Shaping a helical minibinder against a halocyanin-like protein

A histidine, set in a loop between two prolines, is the landmark of this site on the halocyanin-like protein of Salinibacter ruber. The binder is a 67-residue miniprotein that meets the site with two helices. Every structure and every effect on binding described here is a computed prediction, plausible but never measured.

Target sequence: MHRSMHAMMHGEASRQTGGTTDDGGSDDVDLEAQTEQWLGRTAGFETIDDRTGESEVVVEVGGGSGLTYAPAAVRVDPGTTIRWVWTGRGGLHDVAFVSAEISTSLHGEQGAEYTYTFAEPGEYRYECTPHAPVGMRGVVIVEENGR

Starting binder: MKNLSKKSKEEQEKFIKKIAQYIEELLQLKSYAENVNDEEDKKDFKKAMKKVYKEMVKEIKKYLKSQ

Folding the sequences together gives this model.
Amino acid sequence: MHRSMHAMMHGEASRQTGGTTDDGGSDDVDLEAQTEQWLGRTAGFETIDDRTGESEVVVEVGGGSGLTYAPAAVRVDPGTTIRWVWTGRGGLHDVAFVSAEISTSLHGEQGAEYTYTFAEPGEYRYECTPHAPVGMRGVVIVEENGR
Amino acid sequence: MKNLSKKSKEEQEKFIKKIAQYIEELLQLKSYAENVNDEEDKKDFKKAMKKVYKEMVKEIKKYLKSQ
Repeated sequence: MHRSMHAMMHGEASRQTGGTTDDGGSDDVDLEAQTEQWLGRTAGFETIDDRTGESEVVVEVGGGSGLTYAPAAVRVDPGTTIRWVWTGRGGLHDVAFVSAEISTSLHGEQGAEYTYTFAEPGEYRYECTPHAPVGMRGVVIVEENGR
Repeated sequence: MKNLSKKSKEEQEKFIKKIAQYIEELLQLKSYAENVNDEEDKKDFKKAMKKVYKEMVKEIKKYLKSQ
């Protein structure tokens, strides 16, 4: 049985509203360092994949060895839709956002999909619930308007 | 003609494969939880096992539902 239903998520509730930002932090250097820290042992992370200008970006769930999101870190414009597509590798995976009550069901079959449109700027960290402790994490960075 | 075939052979086989995936994942998560020392990691794997189990039960109920 295929789980082909897309989970519909509310964009207006996904903004990280309780962020305690310390204004003493650097901008781009802190972002790259924080991203590397969040992704941890995720193989292949060298830099944030810049996909600004694209209206839809595909992220594989179960890329590489089967225990990654590919790409693991993406930068997009507000209004961009990310389409997570399960490869069928690496077992059961989900997409679970750590700062919101948004997560998919678990899927293991090739062809499962989940889409989410990011309306608000911010950093949206997510992980695979079963595989986060072995490094299966990702992040979507939604640009600030016109810096 | 109605209600005569509850499930096709193909549907039955897909269901069995899906349940096997859930069982395999549960076994793997149990192994991970037994082989880590970090208490946060153990909690994460145990939470993952609960989610996998709940999803598996939902799939079984859907398959068996007569509606």

Each round edits the baseline, the best design so far. Edited positions belong to the binder, and the residues they contact belong to the target, as does any residue numbered above 67.

The first round makes the edit F45Y in helix 2, where the phenylalanine rests against P133. The design ranks about the same and is not kept. Tyrosine still meets P133, though the binder shifts, and its hydroxyl finds no evident partner.

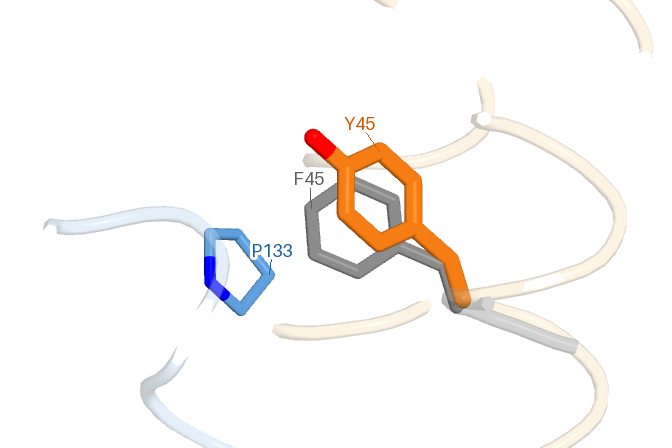
F45Y beside target P133, with the old binder overlaid on the new pose, the old side chain gray, the new one orange and the target's residues blue. Only one of the repeated predictions is pictured each time, with dashes for its possible hydrogen bonds; the discussion ignores those that don't recur across predictions.

Round 2 pairs L4F, at a loop position with no lasting target contact, with E25L in helix 1, where glutamate lies against L92 and hydrogen-bonds to its backbone and to H131. The pair ranks better and becomes the baseline. F4 makes no lasting contact either, while L25 nestles against L92, P130 and H131, and the binder's Q28 now bonds to H131. A leucine suits this largely nonpolar patch and is the likelier cause, though it is not tested alone.

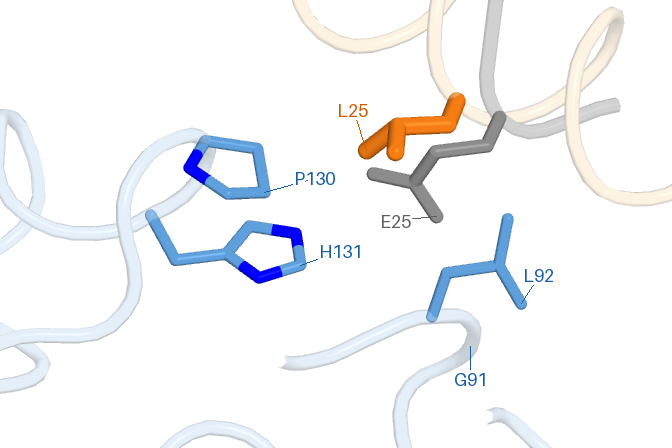
E25L with target G91, L92, P130 and H131.

Round 3 combines L29F and K51N. The leucine, in helix 1, touches P130; the lysine, in helix 2, forms a salt bridge with D94 and a hydrogen bond with T129. This design ranks far worse and is dropped, with no reliable placement on the target. Asparagine lacks lysine's charge and reach, and phenylalanine may crowd P130, so either could be responsible.

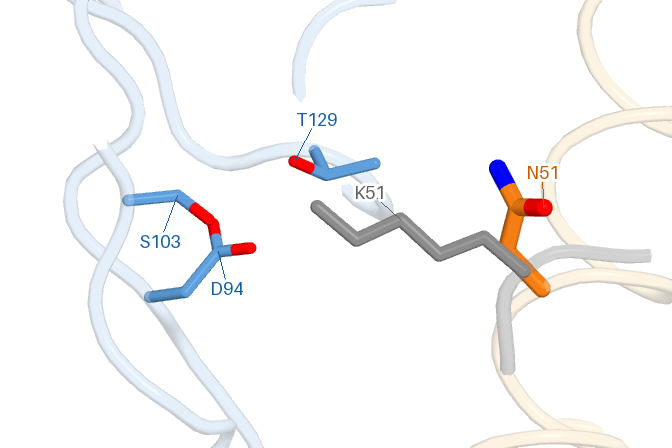
K51N with target D94, S103 and T129.

In round 4, M1L changes a loop residue outside the interface and Q28W replaces the glutamine bonded to H131. The ranking is essentially unchanged, so the baseline stands. Tryptophan covers H131 and V134, perhaps just offsetting the hydrogen bond it gives up.

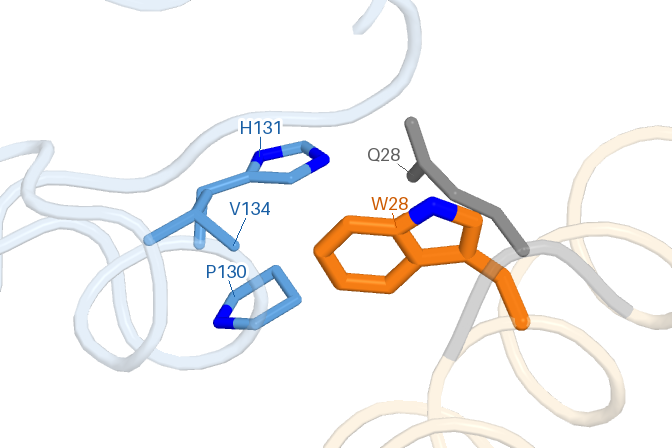
Q28W with target P130, H131 and V134.

Round 5 tries D44Q in helix 2, where the aspartate leans on P133. The result ranks far better and is carried forward. Glutamine hydrogen-bonds to E127 and the backbone of T129 while lying along A132 and P133. Its longer, neutral side chain can donate hydrogen bonds, whereas aspartate would probably be repelled by E127.

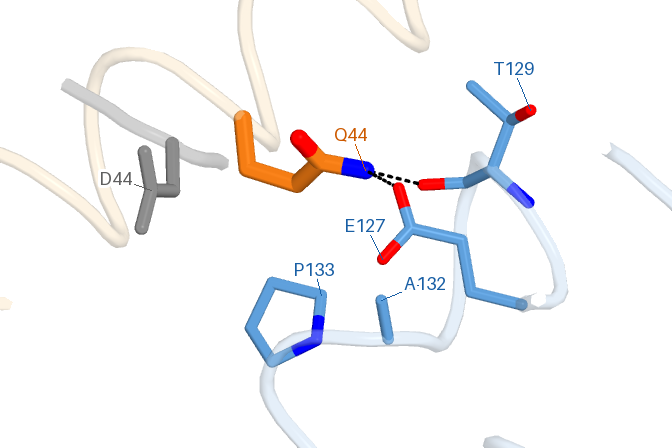
D44Q with target E127, T129, A132 and P133.

Round 6 makes D41V, replacing a helix 2 aspartate that touches P133 and forms a salt bridge with the target's R41. It ranks worse and is discarded. Valine holds no lasting contact, and the binder's Q44 loses both hydrogen bonds, suggesting that the salt bridge steadies this end of the helix.

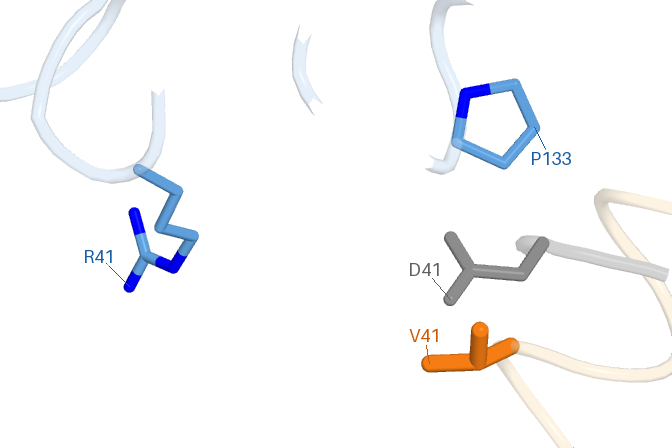
The binder's D41V with target R41 and P133.

Q21M and Y22F, in round 7, alter two helix 1 residues that lie against L92. Together they rank level with the baseline, which stays. Both keep that contact, and methionine also reaches G91 and G108. The tyrosine hydroxyl seems dispensable, and the wider contact brings no apparent benefit.

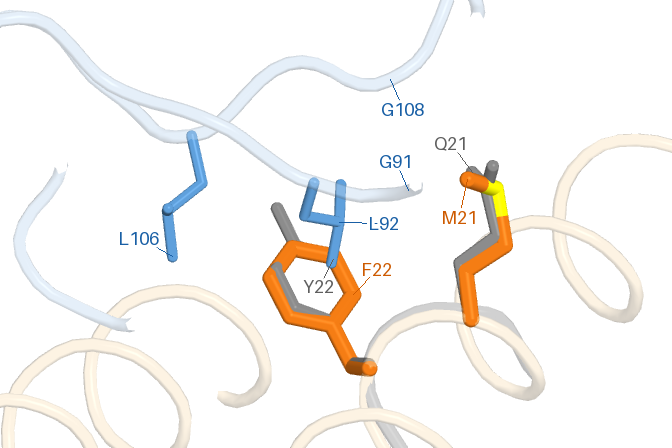
Q21M and Y22F with target G91, L92, L106 and G108.

Round 8 introduces L29R and K51P. L29 adjoins P130, while K51 now pairs with D94, hydrogen-bonds to S103 and the backbone of T104, and runs past L106 and T129. The design ranks far worse, has no dependable bound position and is set aside. Proline cannot make those bonds and tends to break helices, and arginine puts a charge against a nonpolar ring; both may contribute.

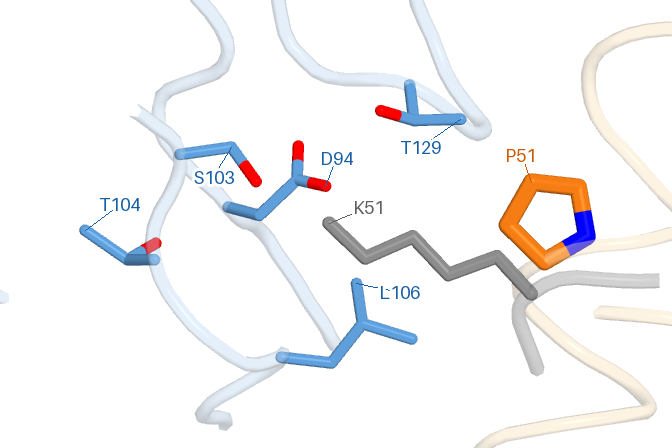
K51P with target D94, S103, T104, L106 and T129.

In round 9, D41Y and K51L replace the binder's partners for target R41 and D94. Ranking far worse, this variant is abandoned. Tyrosine only grazes P133, leucine makes no lasting contact, and the binder's Q44 loses its hydrogen bonds. Removing both salt bridges probably leaves helix 2 poorly secured.

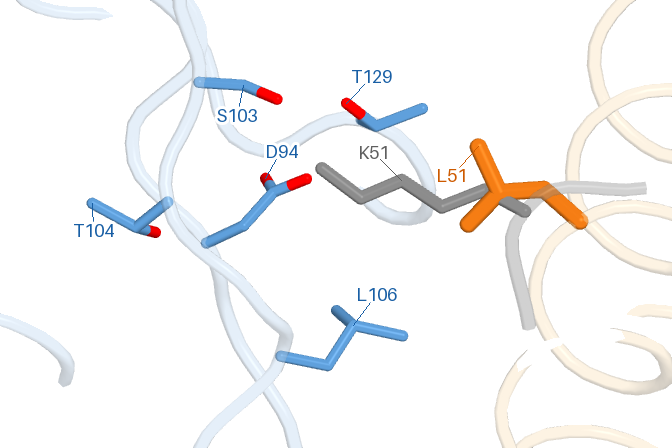
K51L with target D94, S103, T104, L106 and T129.

Round 10 joins Y22M, at a contact with L92, to K51T, at the lysine bridging to D94. The outcome is a far worse ranking, and neither edit is kept. Methionine still meets L92, but threonine touches only T129, the binder moves and its Q44 bonds disappear. The lysine is the likely loss, as all four replacements accompany steep falls, although each comes with a second edit.

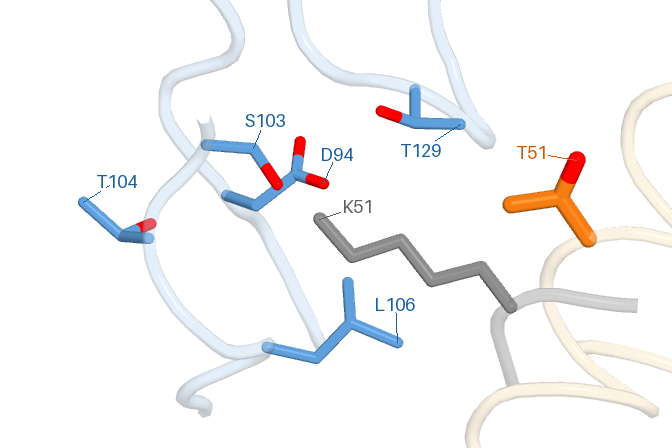
K51T with target D94, S103, T104, L106 and T129.

Round 11 tests Q21L alone, at the glutamine beside L92. It ranks no differently to speak of and is not adopted. Leucine makes the same contact, so the position appears tolerant.

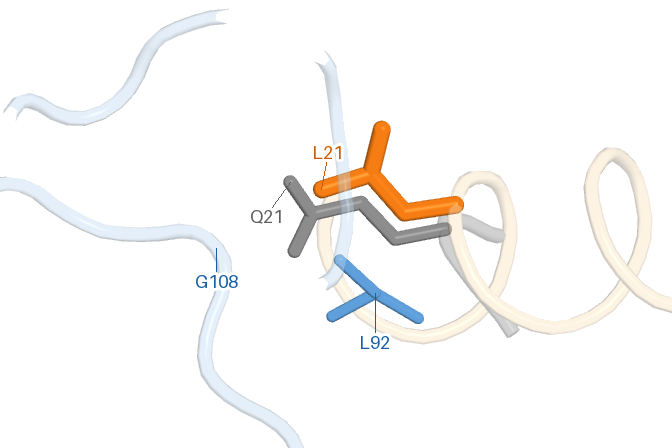
Q21L with target L92 and G108.

Round 12 combines F45M, next to P133, with E55W, where a helix 2 glutamate lies against S105 and L106 and hydrogen-bonds to the L106 backbone. The combination ranks far worse and is dropped. Methionine keeps P133 and tryptophan meets L106 and T129, but the backbone bond is gone, and the repositioned binder loses its Q44 bonds too. The bulky tryptophan may displace the helix, or the aromatic ring at 45 may be missed.

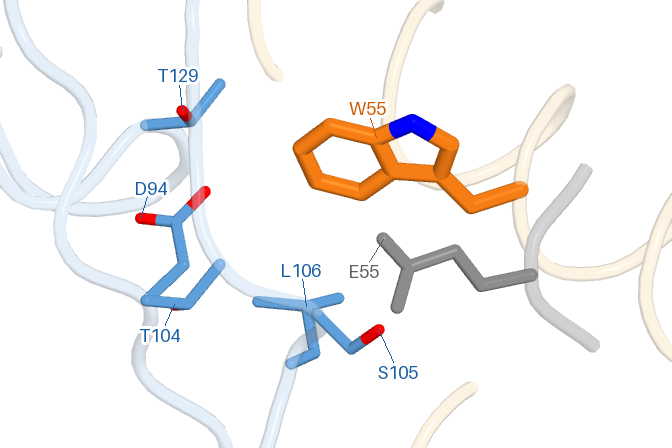
E55W with target D94, T104, S105, L106 and T129.

In round 13, A48G removes a helix 2 methyl group that presses on T129 and P130. This ranks better and gives a new baseline. Glycine hardly reaches either residue, but the binder's K47 now meets T129, and its Y32 and F45 meet V134. Although glycine usually weakens a helix, the space it frees may let the binder settle closer to the loop.

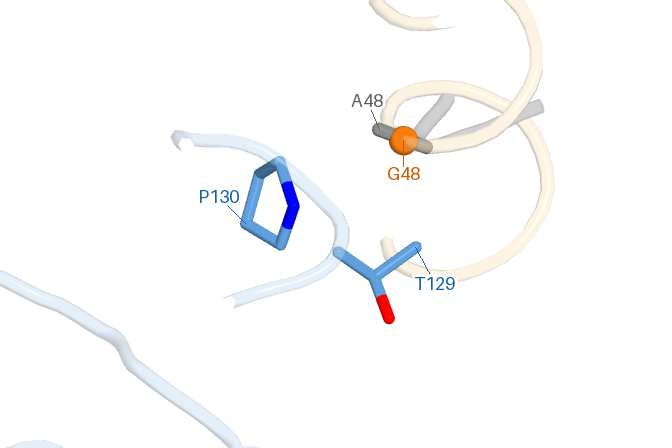
A48G with target T129 and P130.

Round 14 makes L29W and K47F, at residues touching P130 and T129 respectively. The design ranks far worse, leaving the baseline in place. Both contacts survive, and tryptophan even hydrogen-bonds to the P130 backbone, while the binder's F45 loses V134. The contacts do not explain so large a fall, though two big rings may crowd the loop.

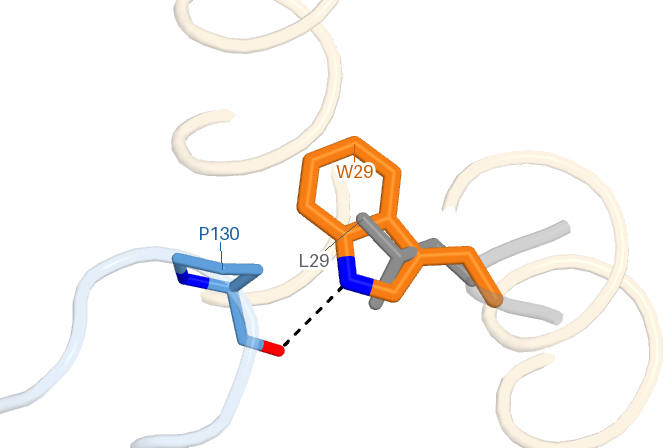
L29W with target P130.

Round 15 couples D41V, at the salt bridge to target R41, with V52E, where a helix 2 valine abuts L106. It ranks far worse and is discarded, its position on the target left uncertain. D41V alone cost less on an earlier baseline, so a charge beside the nonpolar L106 probably adds to the damage.

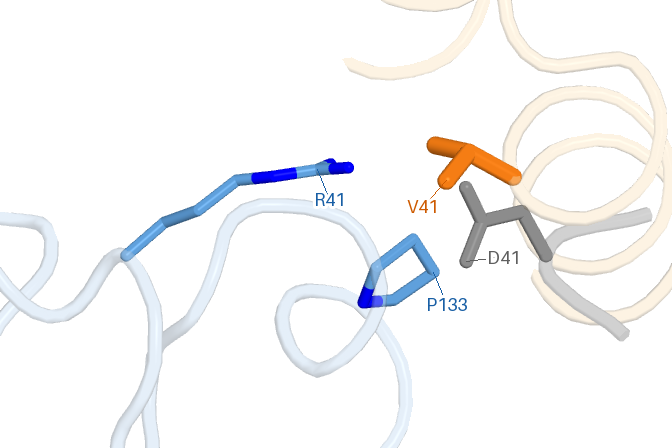
The binder's D41V with target R41 and P133.

Q44W, in round 16, replaces the glutamine that bonds to E127 and the T129 backbone. Alone it ranks far worse, and the glutamine stays. Tryptophan retains only the P133 contact. As with the original aspartate, touching the proline seems a poor substitute for the two hydrogen bonds.

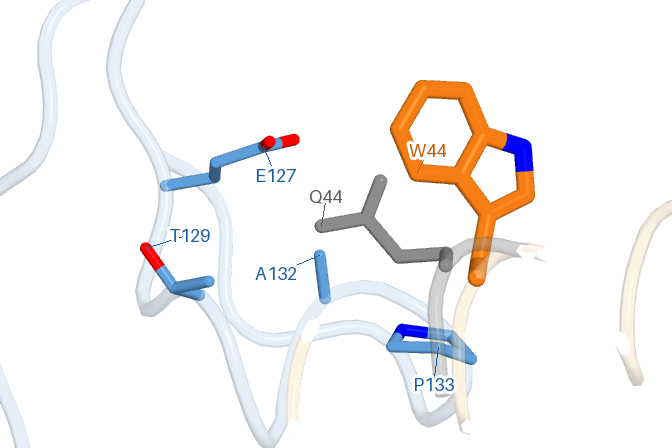
Q44W with target E127, T129, A132 and P133.

Round 17 brings together Q21L, beside L92, and V52A, beside L106. The pair ranks better and is kept. Leucine maintains the L92 contact, while alanine only brushes L106. Since Q21L alone was neutral on an earlier baseline, the gain may come from relieved crowding at 52, though V52A is never isolated.

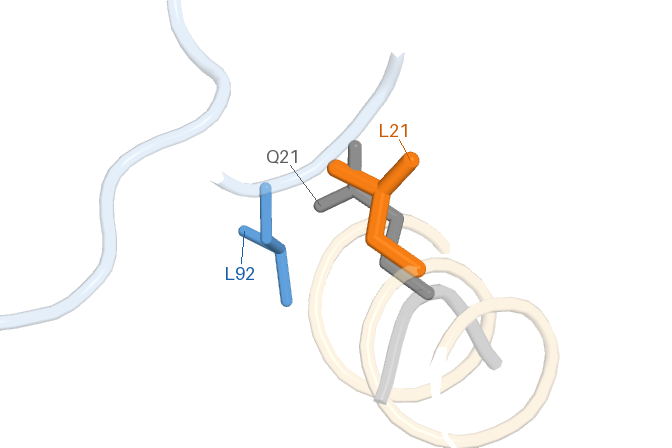
Q21L with target L92.

This design is the best overall. It carries L4F, Q21L, E25L, D44Q, A48G and V52A, ranks far better than the start, and has a confidently predicted interface.

Final binder: MKNFSKKSKEEQEKFIKKIALYIELLLQLKSYAENVNDEEDKKQFKKGMKKAYKEMVKEIKKYLKSQ

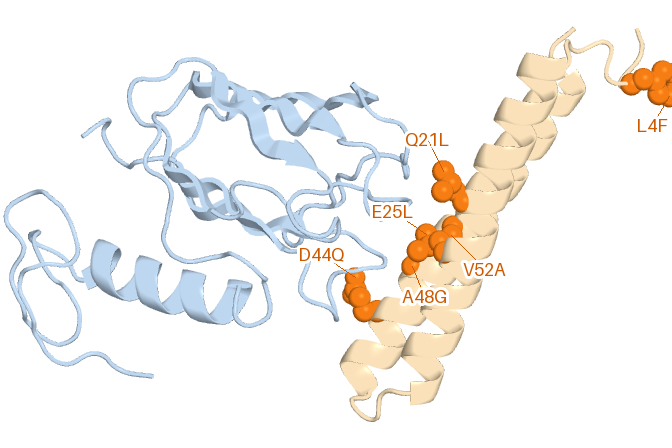
The final complex, with the target pale blue, the binder pale orange and the side chains that differ from the start as orange spheres.

The predictions favor a binder that combines precise polar anchors with compact nonpolar contacts. In helix 2, glutamine at 44 bonds to E127 and the T129 backbone, aspartate at 41 pairs with the target's R41, and lysine at 51 reaches D94, S103 and T104. Glutamate at 55 bonds to the L106 backbone, and an aromatic ring at 45 covers P133. Helix 1 supplies leucines at 25 and 29 for the surface formed by L92 and P130, with more latitude at 21, 22 and 28. Small residues are favored at 48 and probably at 52. The predictions argue against trading the polar anchors for hydrophobic side chains and, less firmly because those edits come in pairs, against bulk at 29, 47 or 55 and charge at 29 or 52.